Q: A tryptophan on one of the target's helices lies against a row of binder side chains. Which proteins are these?

A: The target is a glycosyltransferase 2-like domain-containing protein, possibly just one domain of it, and its partner is a helical minibinder of 79 residues. Every structure and binding effect here is computed, not measured.

Q: The target sequence is: MARGDFVAILNSDDIYTLNRLDRLVAMQKETGAQCLFTDVVPISDSGAEFVVPAFGWNLWHQKNRNFYAQCGDLYTAFLKGNFMVTTSNLFMTAQAVQKVGKFCSLCYLHDYDFIFRMMLAFPGQVHYLQDEKLLYYRIHDGNTLGEAFPISVFA

The starting binder is: SELMDRLWRRAPALLMLYMMFKQEMFMRRLNRMIRRGASDEELERLIDEHDRMRDEFERYVYGNGFTEKDLLEEYRRHQ

That tryptophan is W57. Each mutant is compared with the parent, the best design so far. What does M16F+L72R do?

A: Binder M16 rests on target L79 and F116, and binder L72 on target Y75 and F116. Predicted binding is much weaker. Both positions lose F116, and R72 forms a salt bridge with target D73 instead, which probably cannot replace the nonpolar packing.

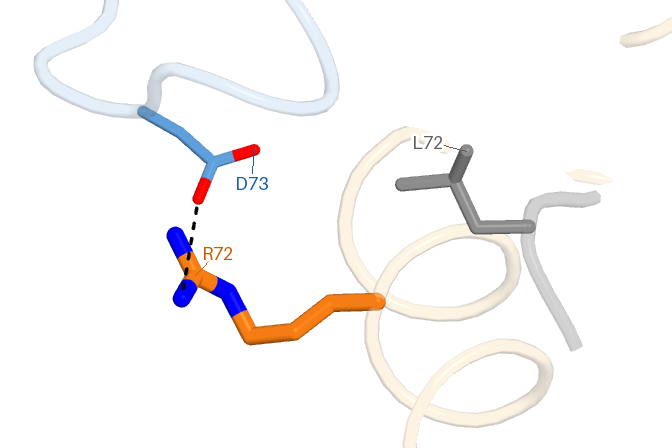
L72R near target D73, with the old binder laid onto the new pose; the old side chain is gray, the new one orange and target residues blue. Here and below, any dashes link polar atoms that lie close in one sampled model; the text counts only contacts that most of the models share.

Q: What about L43M+I47R?

A: In the binder's third helix, L43 touches target F55 and G56, and I47 also covers G56. Predicted affinity falls steeply, and no reliable pose emerges. Glycine leaves a close-fitting surface that may suit a long, charged arginine poorly, though either mutation could be responsible.

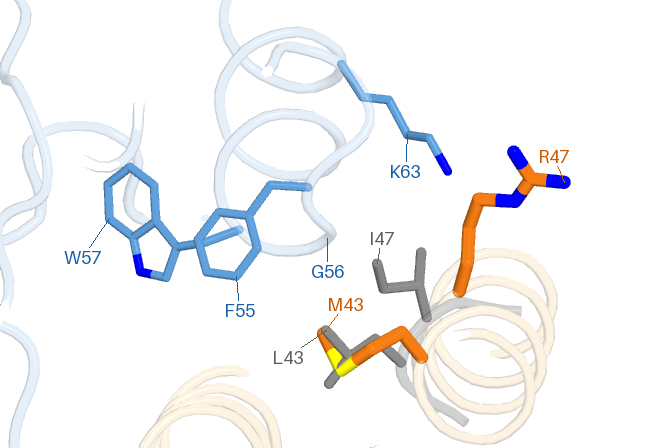
L43M+I47R laid onto the parent's pose, beside target F55, G56 and W57.

Q: How does E24Q+Y75H fare?

A: Binder E24 hydrogen-bonds to target N82 and lies against Y108 and Y112, near the like-charged D111. Binder Y75 hydrogen-bonds to target D113. The mutant comes out far behind in the prediction. H75 keeps its bond, while Q24 trades N82 and Y112 for a bond to the Y108 backbone. Binder N31 also loses its bond to W57. These shifts do not clearly explain so large a drop.

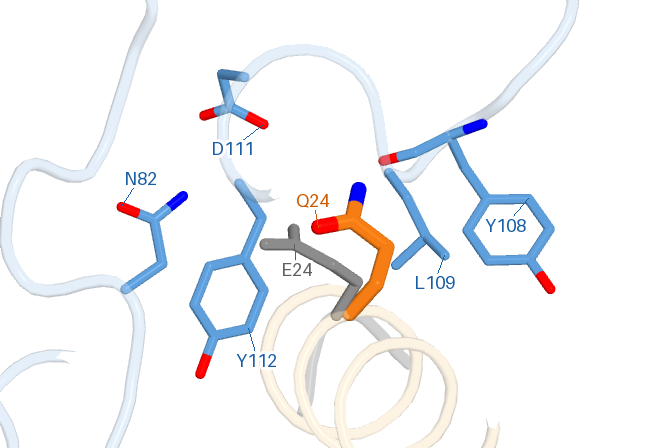
E24Q among target N82, Y108, D111 and Y112.

Q: And Q23N+R35K?

A: Both are in the binder's second helix, where Q23 meets target G81 and Y112, and R35 pairs with D45 while touching I139 and H140. The pair is predicted to strengthen binding and becomes the parent. N23 adds hydrogen bonds to target Y112 and the L79 backbone; K35 keeps the salt bridge and also reaches D141. The shorter amide may fit its polar partners better, but neither mutation appears alone.

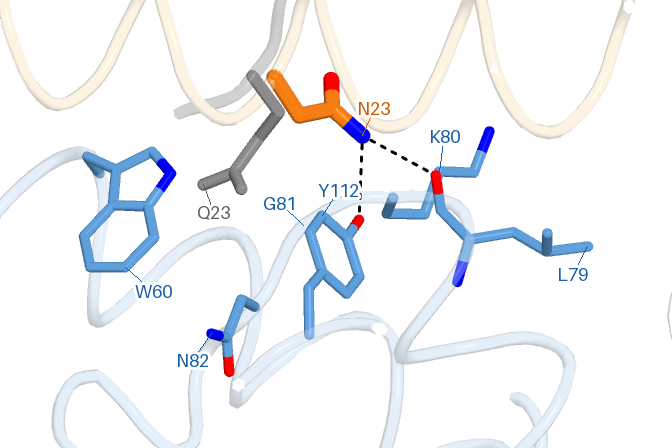
Q23N beside target L79, G81 and Y112.

Q: What happens with R32V+R54I?

A: Binder R32 touches target D141. Binder R54 bonds to the target's L79 backbone and lies along K80, positive beside positive. Predicted binding is about the same, so the parent stays. V32 still meets D141 and I54 still meets K80. Removing repulsion may offset the lost hydrogen bond.

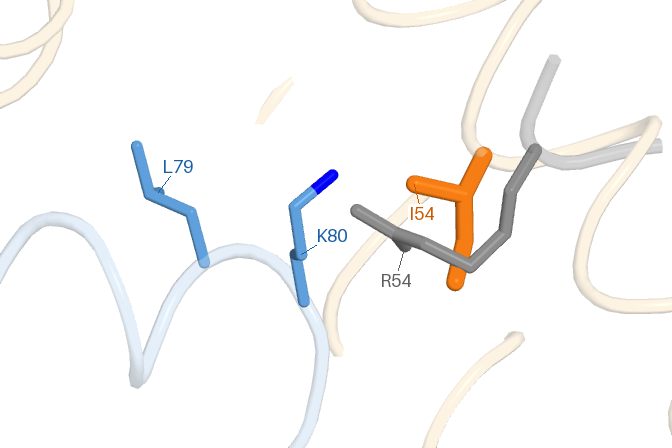
R54I next to target L79 and K80.

Q: Where does M20I+L30K land?

A: Binder M20 lies across target Y112 and F116, and binder L30 against W57. The mutant lands far behind in the prediction, without a dependable pose. A branched side chain at 20 or a charge against the tryptophan could each spoil the nonpolar fit.

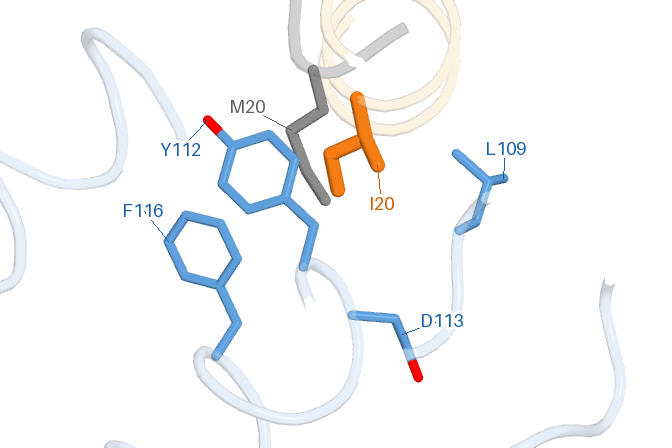
M20I with target L109, Y112, D113 and F116.

Q: What of N23M+E24D?

A: Binder N23 bonds to target Y112 and the L79 backbone, while E24 touches Y108 near D111. Predicted binding is far weaker, and the binder's placement becomes uncertain. Methionine cannot replace the amide's hydrogen bonds, and aspartate keeps the negative charge with less reach; either might matter.

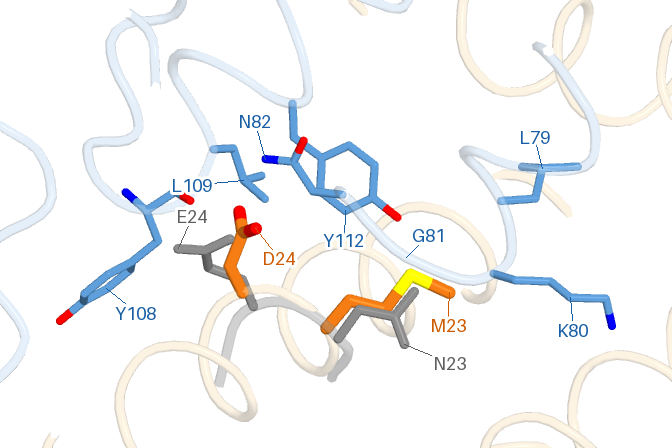
N23M+E24D near target L79, G81, Y108 and Y112.

Q: What does K35S do alone?

A: Binder K35 pairs with target D45 and touches the loop from I139 to D141. Predicted affinity holds level, and the parent keeps lysine. Serine gives up the salt bridge but bonds to the backbone of H140 and D141, apparently an even exchange.

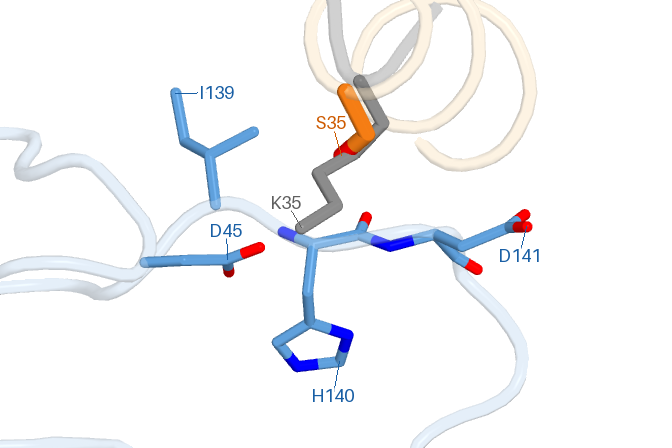
K35S with target D45, I139, H140 and D141.

Q: And E24Q+R54M?

A: Binder E24 sits on target Y108 near D111, and R54 contacts K80 and the L79 backbone. The prediction shows no real change. Q24 bonds to target D111 and the Y108 backbone, and M54 stays on K80. Both like-charge clashes disappear, but binder positions 23 and 54 lose their bonds to L79, perhaps cancelling the benefit. Glutamine at 24 is thus tolerable in this setting.

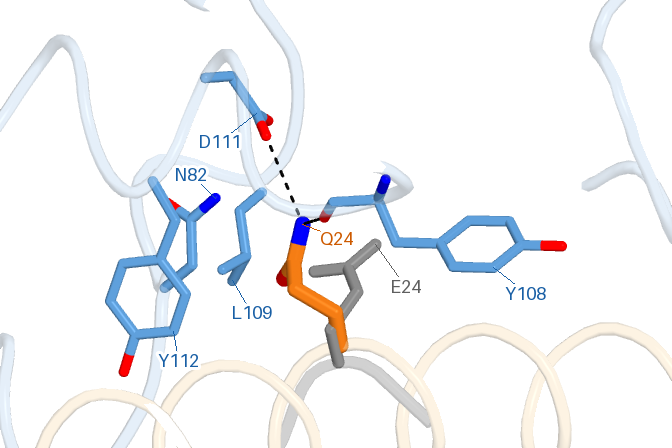
E24Q beside target Y108, D111 and Y112.

Q: How about L72V?

A: L72, in the binder's fourth helix, rests on target Y75 and F116. Predicted affinity rises, and this mutant becomes the parent. Valine keeps target Y75 and now meets L120, so a smaller nonpolar side chain seems to settle better into this patch.

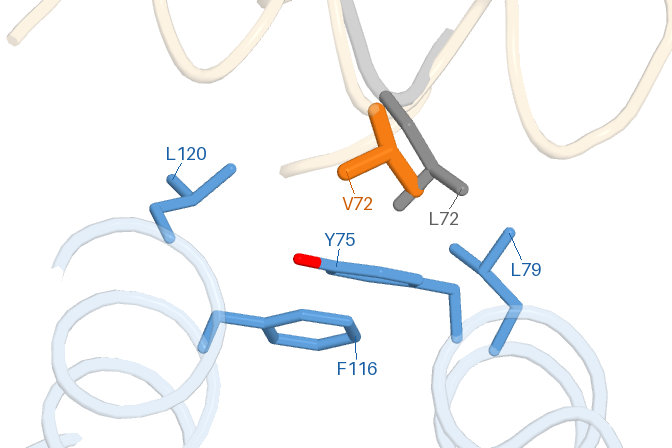
L72V among target Y75, L79, F116 and L120.

Q: What comes of M25S+Y75R?

A: Binder M25 touches target Y108, and binder Y75 bonds to D113. The pair is predicted to weaken binding. S25 offers only a backbone hydrogen bond to Y108, while R75 leaves D113 for target Y75 and L120. Lost packing at 25 or the lost bond at 75 could account for it.

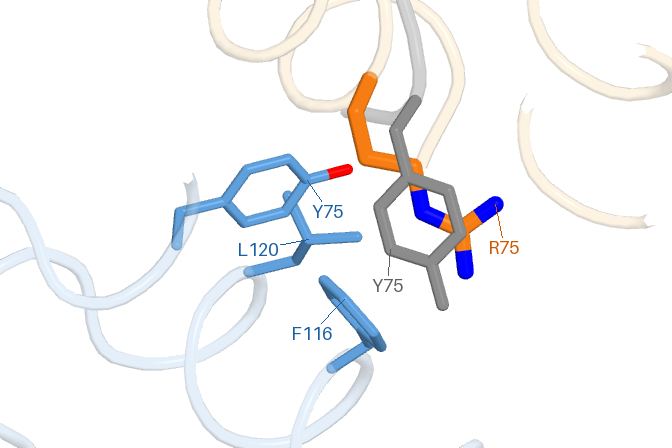
Y75R near target Y75, F116 and L120, with the old binder laid onto the new pose.

Q: And M20V?

A: Binder M20 spans target L109, Y112 and F116. Valine comes out behind in the prediction. It keeps L109 and Y112 but falls short of F116, suggesting that methionine's long, flexible chain is useful here.

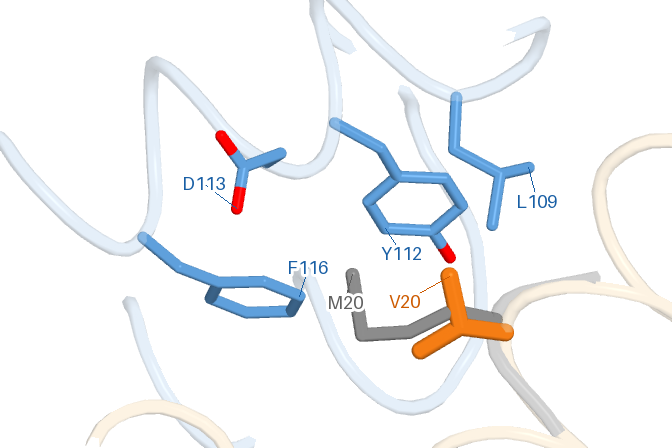
M20V facing target L109, Y112 and F116.

Q: What about R54M by itself?

A: In this parent, binder R54 simply lies along target K80. Predicted binding barely moves, and the mutation is not kept. Methionine makes the same contact, so arginine's charge appears dispensable.

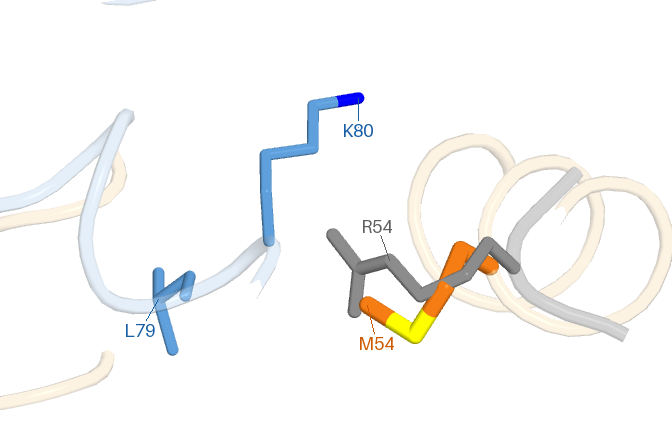
R54M alongside target L79 and K80.

Q: How does E24V+N31M compare?

A: Binder E24 touches target Y108; binder N31 bonds to W57 and Y137 and touches I139. Predicted binding is weaker. V24 meets Y108 and Y112, and M31 meets Y137, I139 and H140, but both hydrogen bonds vanish, as does binder M27's contact with W57. Extra nonpolar contact may not repay those losses.

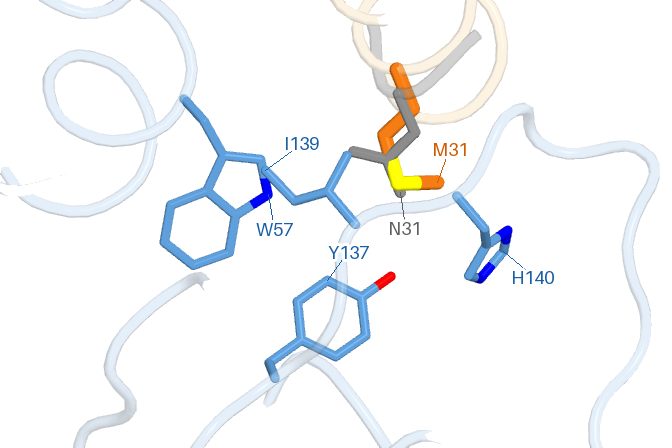
N31M among target W57, Y137, I139 and H140.

Q: And N31H?

A: It replaces the same asparagine that bonds to target W57 and Y137. Predicted affinity is essentially unchanged, so the parent stands. Histidine keeps the W57 bond and leans on Y137 and I139, although M27 again leaves W57. The contrast with methionine hints that this hydrogen bond is worth keeping.

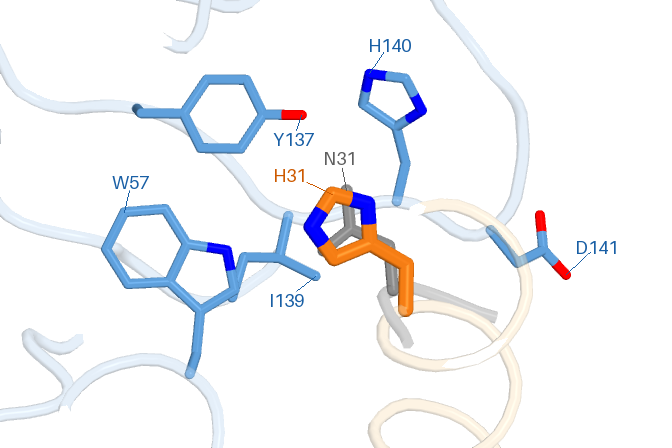
N31H with target W57, Y137 and I139.

Q: What does M16L+R76P give?

A: Binder M16 touches target L79 and F116, and binder R76 lies on L120. Predicted affinity falls. Leucine misses F116, as phenylalanine did, and P76 makes no lasting contact. Proline may also disrupt the helix, so the cause remains ambiguous.

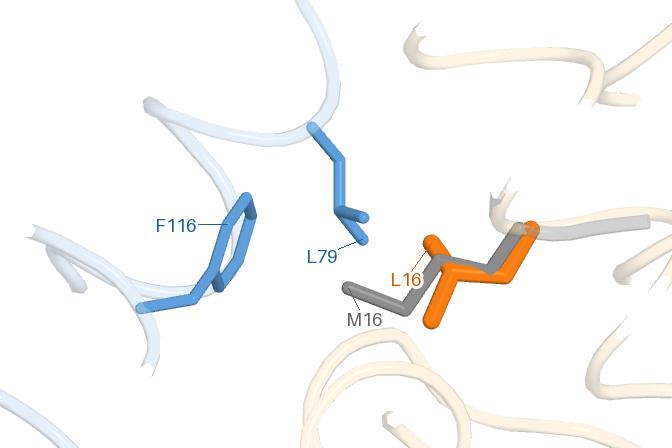
M16L beside target L79 and F116.

Q: And L43R+D51R?

A: Binder L43 covers target F55 and G56, and binder D51 forms a salt bridge with K63. Predicted binding weakens sharply, leaving no trustworthy pose. Plausibly, one arginine brings charge to a nonpolar contact and the other turns attraction into repulsion.

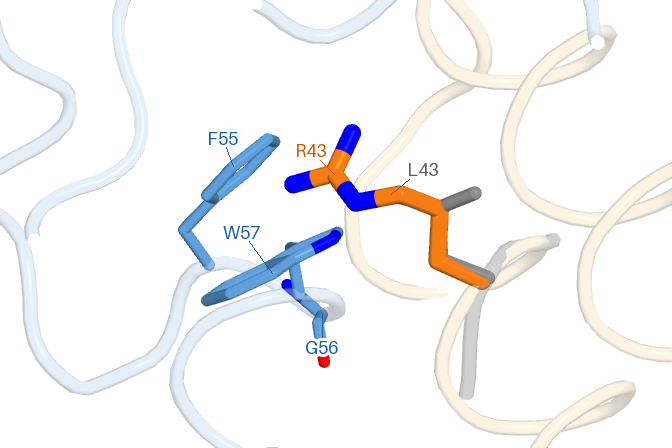
L43R laid onto the parent's pose, near target F55, G56 and W57.

Q: What about N31H+E68S?

A: Binder N31 bonds to target W57 and Y137, while binder E68 lies against T76 and L79. This mutant comes out ahead in the prediction and becomes the parent. H31 behaves as before, and S68 hydrogen-bonds to T76 and touches target Y75. Since N31H alone was neutral in the same parent, the gain likely comes from serine's small hydroxyl side chain, at least alongside H31.

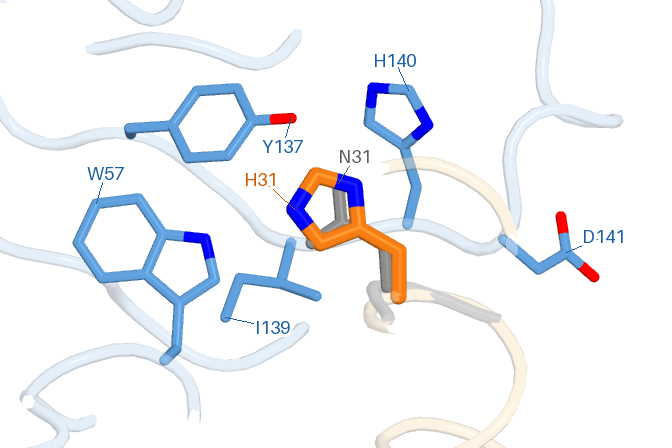
N31H next to target W57, Y137 and I139.

Q: How does V72D+E73M turn out?

A: In this parent, binder V72 contacts target Y75, F116 and L120, while binder E73 only grazes L120. Predicted affinity drops a long way. D72 stays against the aromatic rings, and M73 takes over L120. Burying a carboxylate there is probably costly, despite a new salt bridge from binder R76 to target D113.

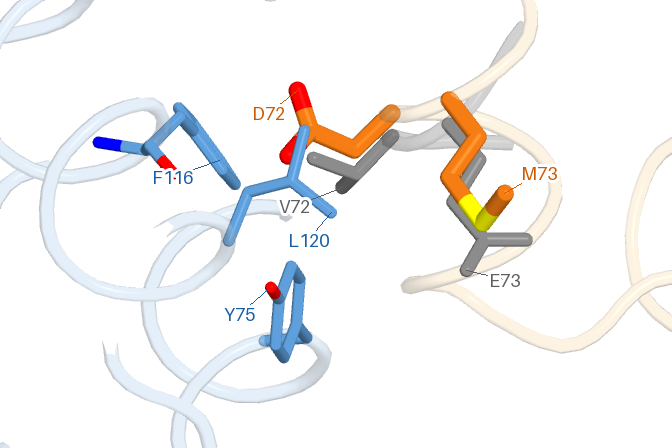
V72D+E73M against target Y75, F116 and L120.

Q: Which design is best overall?

A: It carries Q23N+N31H+R35K+E68S+L72V. Its predicted binding is far stronger than the starting design's, and its interface is modelled with confidence. Its sequence is: SELMDRLWRRAPALLMLYMMFKNEMFMRRLHRMIKRGASDEELERLIDEHDRMRDEFERYVYGNGFTSKDLVEEYRRHQ

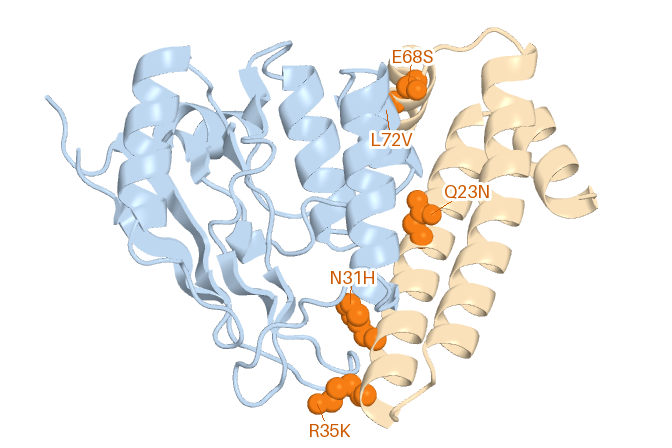
The final complex, with the target pale blue, the binder pale orange and side chains that differ from the start as orange spheres.

Q: What does this target want from a binder?

A: The predictions favor nonpolar cover for the target's Y75, L79, F116 and L120, with long methionines at binder positions 16 and 20 and a compact valine at 72. They also favor keeping binder L30, L43 and I47 over target F55, G56 and W57, though the evidence there comes from paired mutations.

Around that packing, they favor well-placed polar groups: asparagine at 23 for target Y112 and the L79 backbone, asparagine or histidine at 31 for W57, serine at 68 for T76, tyrosine at 75 for D113 and aspartate at 51 for K63. Binder positions 32, 35 and 54 look more forgiving. The changes to avoid, on these predictions, are charges on the nonpolar patches, shorter or branched replacements for M20, and probably proline in the fourth helix.